The target is a SWIM-type domain-containing protein from Diversispora: MNNFQSDNGEGSSSVLGKRKADKRGPSNTESKRKKAKNKNEPEKRAARIIKTCNKENKKRIERALTEFLHLVGFKEINPTHQEYSVLGPTGHVYTAVISSTVSCSCPDFSLGFHCKHLFFVFLKVLKINSNCYLTYQKALITPELRFIFKKSSKIVLPTEKEIEKLMAIASIKRKPIDGNCSVCMEPLNNGQKLIWCQSGCGNNIHQDCFSEWTTQKVTCVYCRTEWKNRM

The starting binder is a nanobody, numbered sequentially along its chain: QVQLQESGGGLVQAGGSLRLSCTYSGQGLIFYADGWFRQAPGKERETVATIVDFDGSTQYADAVKGRFTISRDNAKDTVYLEMNSLKPEDTAVYYCASSGNPDSRLSDYNWGQGTQVTVSS

Structure prediction before any mutation:
Amino acid sequence: MNNFQSDNGEGSSSVLGKRKADKRGPSNTESKRKKAKNKNEPEKRAARIIKTCNKENKKRIERALTEFLHLVGFKEINPTHQEYSVLGPTGHVYTAVISSTVSCSCPDFSLGFHCKHLFFVFLKVLKINSNCYLTYQKALITPELRFIFKKSSKIVLPTEKEIEKLMAIASIKRKPIDGNCSVCMEPLNNGQKLIWCQSGCGNNIHQDCFSEWTTQKVTCVYCRTEWKNRM
Amino acid sequence: QVQLQESGGGLVQAGGSLRLSCTYSGQGLIFYADGWFRQAPGKERETVATIVDFDGSTQYADAVKGRFTISRDNAKDTVYLEMNSLKPEDTAVYYCASSGNPDSRLSDYNWGQGTQVTVSS
């Protein structure tokens, strides 16, 4: 039996992670700290620490671990700033940045979400444990960045030929936009908005026709795979 | 998918020394903090020593201060407990554990299986 409940008598609060320096409040009194030439000032995190991984981010972690995501580029800008090119299921390549703040060039991040590309980098590229709080922070401090980058210094990228194969797989997953929509039998390229089966067969359908197809269960018209929300 | 394996326990005379090792294997070996815990028969599990992975800061139970030292070897994915000046009251099963964040409860830690330390008088 896996007993993850708190043991009686050991207290309910965490004992791992207490820092000696957490007893001092942050201080920005530079004159006092600059008199101690050899002392490092405590580093302030650029965003508030996030204590728990919320339900939506747990779903994004699951997607980051299971979806077609591949590292296709890597750039070390400096010892506390690394950039990662992530190929996703739509064939787009986005830049994920891990530094004192984290970011991604993807639409989900621009909407304010901690996107699956950031989780992919933390979990699959940097090999951070899925229970580690760093995976969902908006900001990291220098000791954290140096530690995780040191352990990941041997990033192996696919060859250009392997990247071409991955790009072709993503492209094949979405079928060409030709022929007719299977619901309305009108041409796919008749000016209507298109969506496509990203979880299954890659076939295209008019957005309005898909809405009419889905009654009780959201499934692909062609392959009947459950249509996961990929807004 | 992370496994923690303790070793180095055994029988030792009072005043003696032991070095416990906890080796991590599997996927996702970067955590927030690691620690050693112990449980004597009929008693509750107690904290012995902790170390924060990123900056190396340590904490010790009062009963072991000055006698025990926790350390980490990142290249070997191993956490150590150096135990000196052992006393019969140090007799317990020693467990290593790791935590993903500062506020994790004990039930959320990754635990090892434990290693017996017996200190004879």
């Amino acid at each position: 039996m896996n007993n993850f409940q708190s043991d009686n008598g050991e207290g309910s609060s965490s004992v791992l992670g207490k820092r000696k320096a957490d007893k001092r409040g942050p201080s920005n009194t530079e004159s006092k700290r600059k008199k101690a030439k050899n002392k490092n000032e405590p580093e302030k995190r650029a965003a508030r620490i996030i204590k728990t991984c919320n339900k939506e981010n747990k779903k994004r972690i699951e997607r980051a671990l299971t979806e077609f995501l591949h590292l296709v580029g890597f750039k070390e800008i400096n010892p506390t700033h690394q950039e990662y090119s992530v190929l996703g299921p739509t064939g787009h390549v986005y830049t994920a940045v891990i530094s004192s703040t984290v970011s991604c060039s993807c639409p989900d991040f621009s909407l304010g979400f901690h996107c699956k590309h950031l989780f992919f980098v933390f979990l699959k590229v940097l090999k951070i444990n899925s229970n580690c709080y760093l995976t969902y922070q908006k900001a990291l401090i220098t000791p954290e960045l140096r530690f995780i980058f040191k352990k990941s210094s041997k990033i192996v990228l696919p060859t250009e030929k392997e990247i071409e194969k991955l790009m072709a797989i993503a492209s094949i997953k979405r079928k060409p936009i030709d022929g007719n929509c299977s619901v309305c039998m009108e041409p796919l390229n008749n000016g209507q908005k298109l969506i496509w089966c990203q979880s299954g067969c890659g076939n295209n359908i008019h957005q309005d026709c898909f809405s009419e197809w889905t009654t009780q269960k959201v499934t692909c018209v062609y392959c009947r795979t459950e249509w996961k929300n990929r807004m | 998918q992370v496994q923690l394996q303790e070793s180095g326990g055994g029988l030792v005379q009072a005043g003696g020394s032991l070095r416990l090792s906890c080796t991590y294997s599997g996927q996702g070996l970067i955590f927030y903090a690691d620690g050693w815990f112990r449980q004597a028969p009929g008693k509750e599990r107690e904290t012995v020593a902790t170390i924060v992975d990123f900056d190396g800061s340590t904490q010790y139970a009062d009963a072991v201060k000055g006698r025990f030292t926790i350390s980490r070897d990142n290249a070997k994915d191993t956490v150590y407990l150096e135990m000196n000046s052992l006393k019969p009251e140090d007799t317990a099963v020693y467990y290593c554990a790791s935590s993903g964040n500062p506020d994790s409860r004990l039930s959320d830690y990754n635990w090892g299986q434990g290693t017996q330390v017996t200190v004879s008088s």

All structures and binding effects described here are predicted by computation, and none has been measured.

## Candidate 1

The binder bearing I30L, N101D and N110Y is predicted to stick to the target less well than the starting design, our first reference. In CDR1, binder Ile30 lies against target Ile128, Phe147, Ile148 and Lys151, and leucine no longer reaches Ile148. In CDR3, Asp101 stays beside target Tyr133, while Tyr110 gains contacts with target Asn129 and Asn131. A poorer hydrophobic fit or the new charge may outweigh those gains.

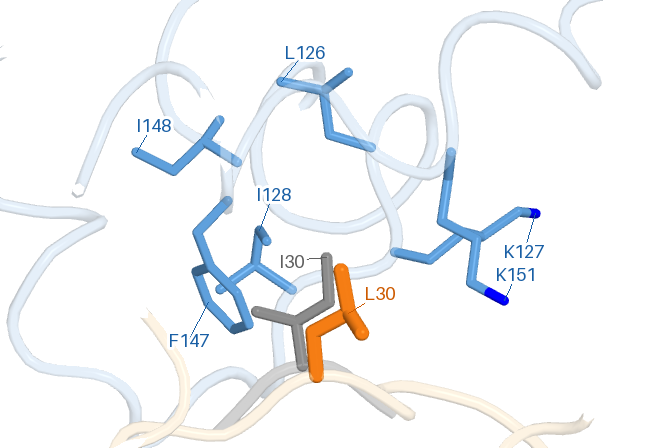
I30L near target Ile128, Phe147 and Ile148, with the old side chain gray, the new one orange and target residues blue. Here and below, any dashes link polar atoms that lie close in one sampled model; some don't hold up in repeat predictions, and the text doesn't count them.

## Candidate 2

Carrying I30N, V52E and P102M, the binder forms a far weaker predicted interaction than the reference. No reliable binding arrangement emerges, so we have only the old contacts to consider. Binder Val52 touches target Gly17, Pro102 meets target Ser14 and Tyr133, and Ile30 occupies a largely hydrophobic patch. Polar asparagine plausibly suits that patch poorly, though any of the edits could contribute.

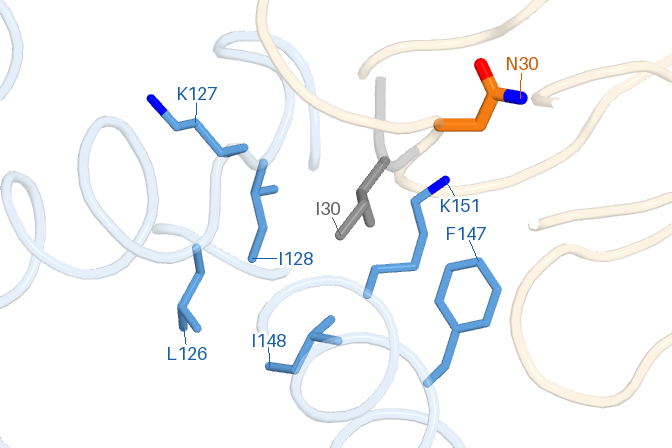
I30N laid onto the reference pose, near target Ile128, Phe147 and Ile148.

## Candidate 3

Against the target, the variant with A33V, S104N and S107G is computed to perform worse than the reference. Binder position 33 loses target Leu16, position 104 loses its backbone hydrogen bond to target Ser14, and position 107 stops grazing target Phe4 and Gln5. The binder also shifts away from target Gly17. Losing these N-terminal contacts without compensation may explain the decline.

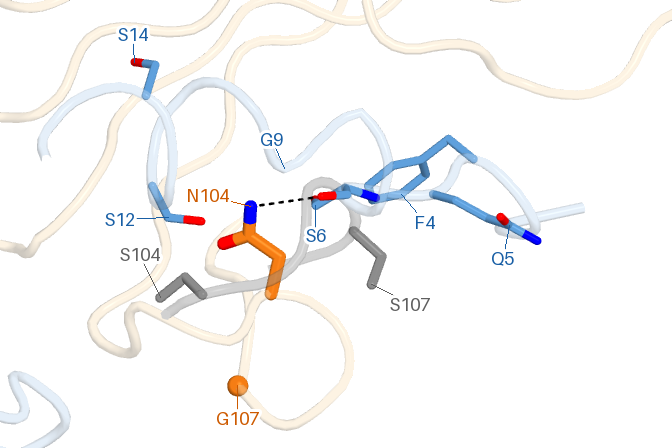
S104N and S107G with target Phe4, Gln5, Ser12 and Ser14.

## Candidate 4

Grafting L29S onto the reference improves its modelled grip on the target. Both leucine and serine hold target Lys127 through a hydrogen bond between backbones, so the larger side chain appears unnecessary. The binder shifts, and its Gln27 now touches target Asn129 and hydrogen-bonds to the backbone of target Ile128 and Ser130, although some packing with target Ile148 and Tyr133 is lost. A small polar residue may let CDR1 settle more comfortably. L29S is carried forward.

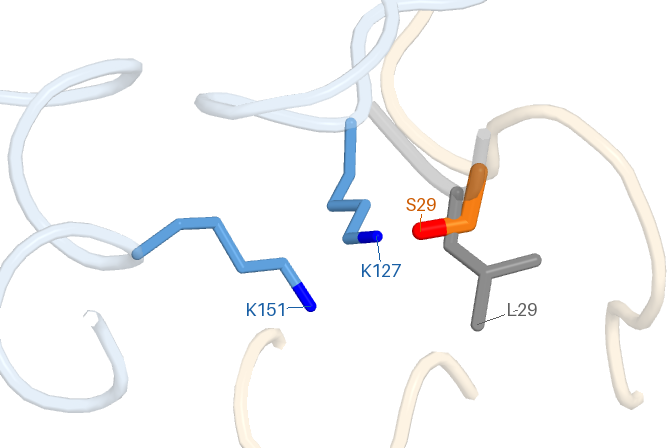
L29S beside target Lys127 and Lys151.

## Candidate 5

The combination of D53L, N101S and S107G seems to help predicted binding. In CDR2, Leu53 replaces a charged residue against target Phe147, plausibly a better match for an aromatic ring. Binder Ser101 keeps the contact with target Tyr133, and position 107 has no lasting partner before or after. As the binder adjusts, its Pro102 regains target Tyr133 and its Asp103 forms a salt bridge with target Lys51, while its Gln27 gives up the recent contacts. We cannot credit one edit alone, and all three enter the reference.

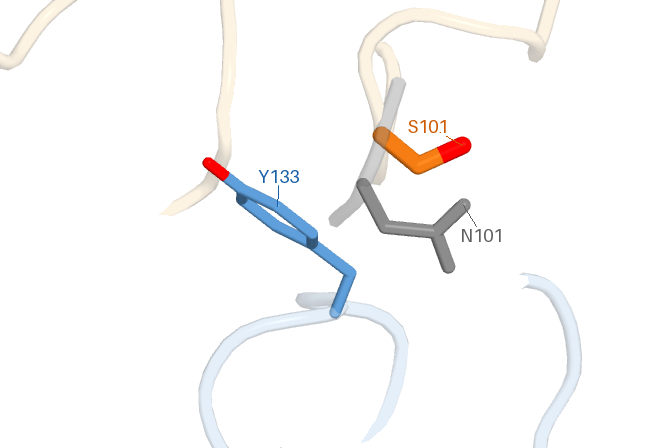
N101S beside target Tyr133, with the previous binder laid onto the new pose.

## Candidate 6

The variant with Q27R, S57D and D103V probably binds far worse than the reference, according to the prediction, and cannot be placed with confidence. In the reference, binder Gln27 only brushes target Leu123 and Lys127, Ser57 has no stable partner, and Asp103 pairs with target Lys51. Every edit alters charge, but these contacts do not reveal which causes the damage.

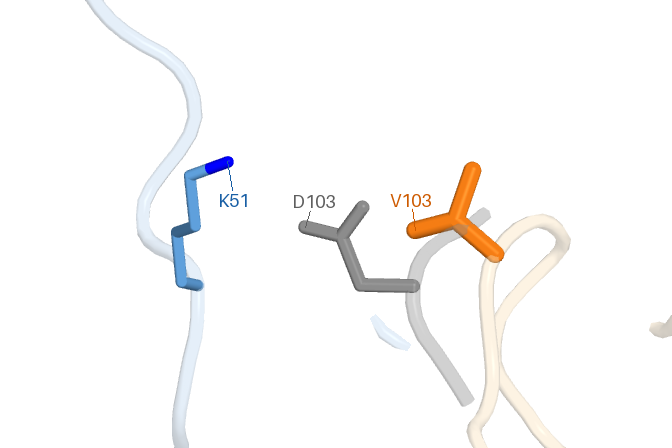
D103V laid onto the reference pose, beside target Lys51.

## Candidate 7

The binder bearing G28Y, G100Y and S101E is expected to stick far less well than the reference. It adopts a different pose in which none of these positions keeps a steady contact. Binder Gly28 and Gly100 lose backbone hydrogen bonds to target Asn129 and Tyr133, respectively, and position 101 leaves that same tyrosine. Glycine permits close approaches and unusual backbone angles, which bulky rings may prevent.

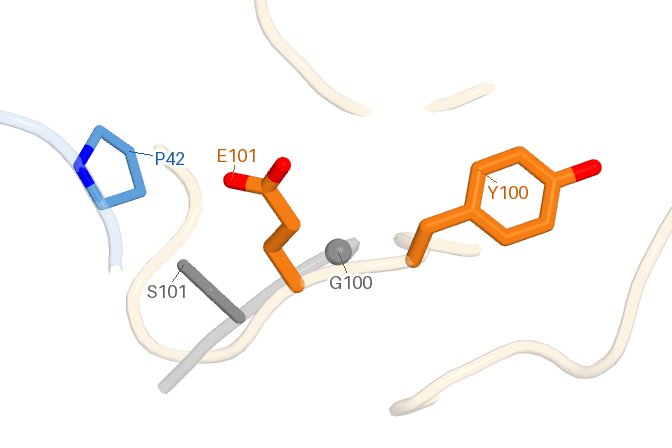
S101E and G100Y with target Pro42, the previous binder laid onto the new pose.

## Candidate 8

Carrying G28P, F31N and Y32R, the binder forms a much weaker computed interaction than the reference, and its position becomes uncertain. Before editing, binder Gly28 and Phe31 engage target Asn129, and Tyr32 rests against target Tyr133. Proline restricts the backbone and lacks an amide hydrogen, while the other edits remove aromatic surfaces. Together they likely disrupt the fit of CDR1.

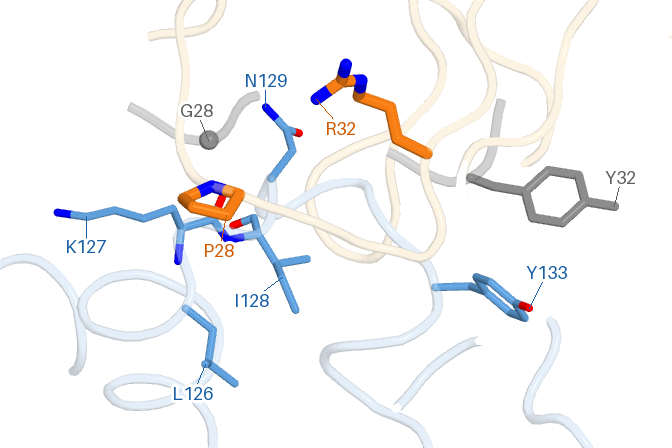
G28P and Y32R laid onto the reference pose, near target Lys127, Asn129 and Tyr133.

## Candidate 9

Against the target, the G28T variant is predicted to perform far worse than the reference. This edit stands alone, so position 28 is responsible. There is no trustworthy new pose to inspect, but branched threonine may obstruct the shape that lets binder Gly28 hydrogen-bond to target Asn129.

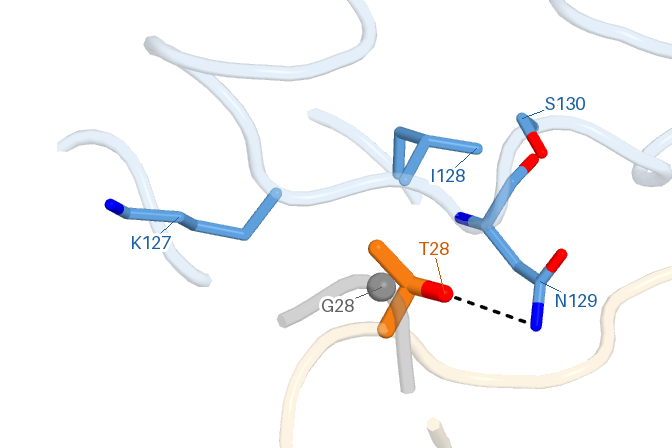
G28T with target Lys127, Ile128, Asn129 and Ser130.

## Candidate 10

Grafting S101D onto the reference greatly loosens its modelled grip and leaves no dependable pose. Binder position 101 sits against target Tyr133 as either asparagine or serine, whereas every candidate with an acidic residue there fares worse. Since aspartate is about the size of asparagine, negative charge is a likelier cause than bulk.

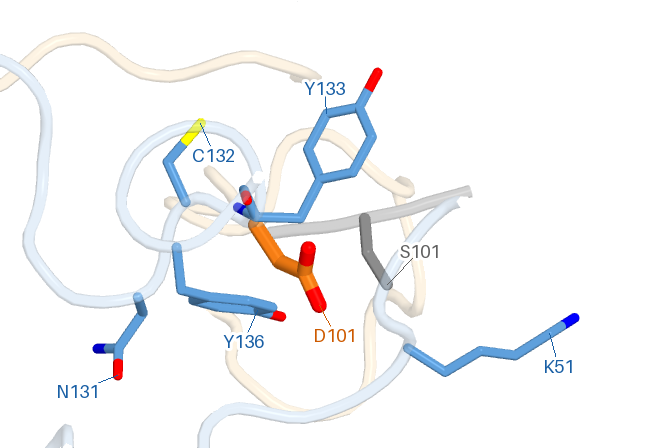
S101D laid onto the reference pose, near target Asn131, Cys132 and Tyr133.

## Candidate 11

Together, T50M, S57K and S99A seem to help in the prediction. None of the old residues has a persistent contact in the reference. Binder Met50 now reaches target Phe4, a reasonable pairing of a long nonpolar side chain with a ring, while Lys57 and Ala99 remain without partners. The binder shifts, and its Gln27 hydrogen-bonds to target Ile128, Asn129 and Ser130. Either gain could matter, and the three edits are carried forward as a set.

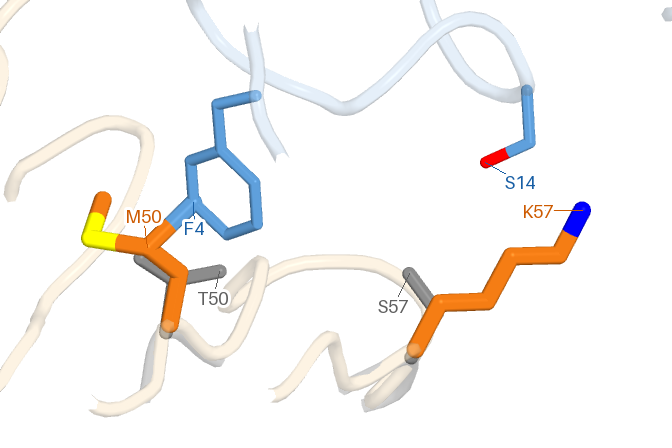
S57K and T50M with target Phe4 and Ser14, the previous binder laid onto the new pose.

## Candidate 12

The D103R variant probably binds about as well as the reference, by computation. Binder Asp103 forms a salt bridge with target Lys51, whereas arginine puts a positive charge near that lysine. The contacts alone would suggest a penalty. The bridge may contribute little, or the accompanying shift may absorb the cost. The reference keeps Asp103.

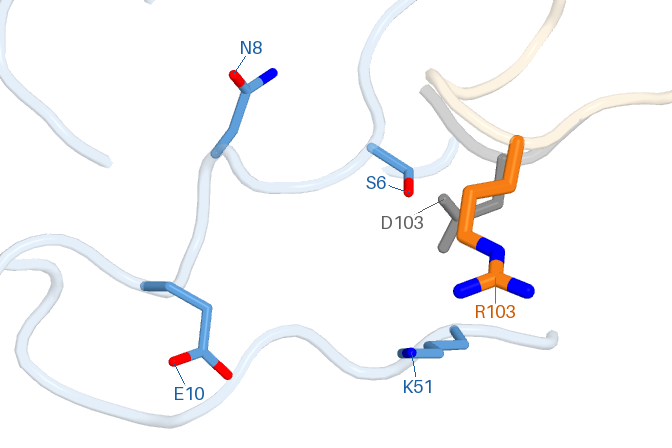
D103R with target Ser6, Asn8, Glu10 and Lys51.

## Candidate 13

The binder bearing D55A is predicted to stick far less well than the reference, with no convincing placement on the target. Binder Asp55 has no steady target partner, so the contacts do not explain this result. It might support the shape of CDR2, which presents the neighboring Leu53 and Phe54.

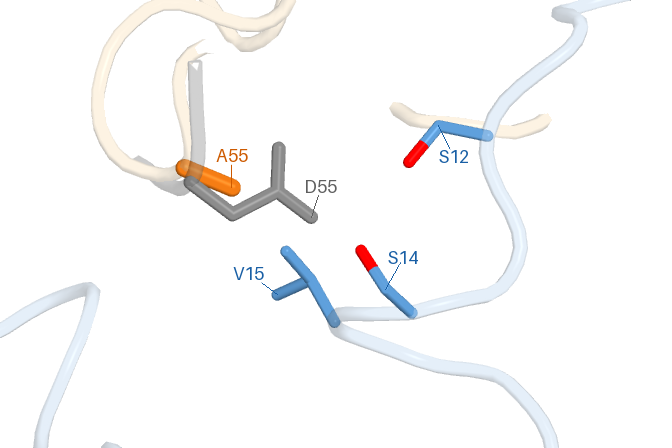
D55A laid onto the reference pose, near target Ser12, Ser14 and Val15.

## Candidate 14

Carrying G28T, L53Y and G100S, the binder forms a far weaker modelled interaction than the reference and sits differently. Its position 28 loses target Asn129, position 53 loses target Phe147, and Ser100 merely grazes target Tyr133 in place of a backbone hydrogen bond. G28T is already damaging alone, so we learn little about the other two edits.

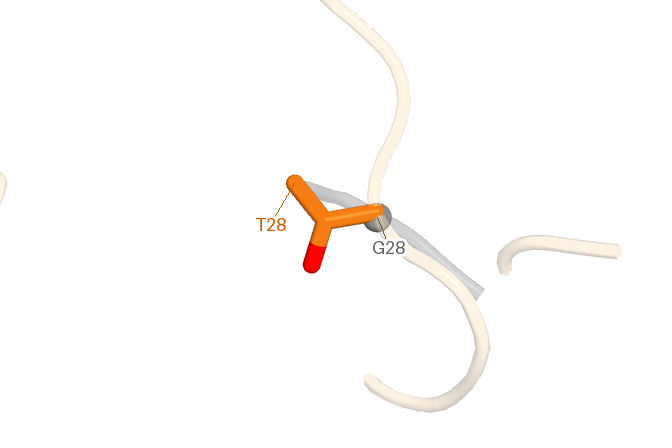
G28T with the previous binder laid onto the new pose and no target residue close enough to draw.

## Candidate 15

Against the target, the S104A variant is expected to perform on par with the reference. Neither residue holds a lasting contact, which suggests the hydroxyl is dispensable. The pose shifts and binder Gln27 loses hydrogen bonds to target Ile128, Asn129 and Ser130 without evident cost. The edit is not retained.

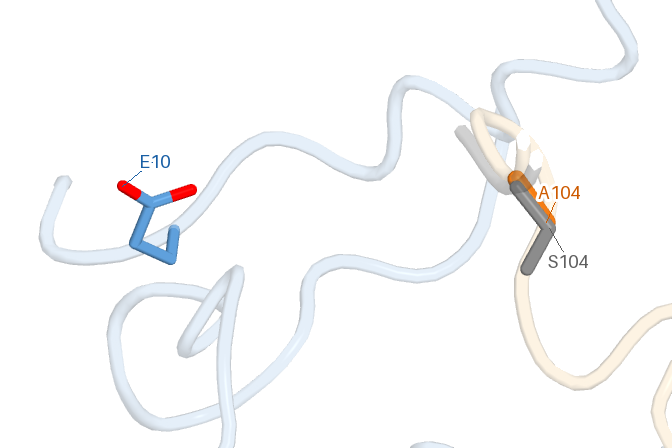
S104A with target Glu10.

## What the predictions favor

Candidate 11 is the best overall, with far better predicted binding than the starting design and a confidently modelled interface. It carries L29S, T50M, D53L, S57K, S99A, N101S and S107G.

Its sequence is: QVQLQESGGGLVQAGGSLRLSCTYSGQGSIFYADGWFRQAPGKERETVAMIVLFDGKTQYADAVKGRFTISRDNAKDTVYLEMNSLKPEDTAVYYCASAGSPDSRLGDYNWGQGTQVTVSS

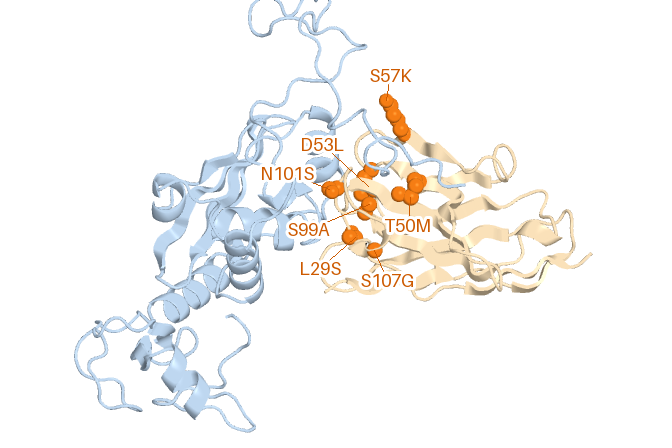
The final complex, with the target pale blue, the binder pale orange and side chains that differ from the start as orange spheres.

The predictions favor a binder whose CDR1 backbone, at positions 28 to 30, hydrogen-bonds to target Lys127 and Asn129, with glycine at 28 and a small serine at 29. Hydrophobic binder residues Ile30, Leu53 and Phe54 gather around target Phe147, and Met50 adds a contact with target Phe4. Target Tyr133 is met by the binder's aromatic Tyr32 and Phe54, the backbone of Gly100, a small neutral Ser101 and Pro102.

They disfavor replacing binder Gly28, placing an acid at 101, and changing Asp55 to alanine despite its lack of contacts. A polar residue at 30 and larger residues at 100 also look risky, though that evidence comes only from combined edits. Binder positions 103 and 104 appear more forgiving, accepting arginine and alanine, respectively, with little predicted change.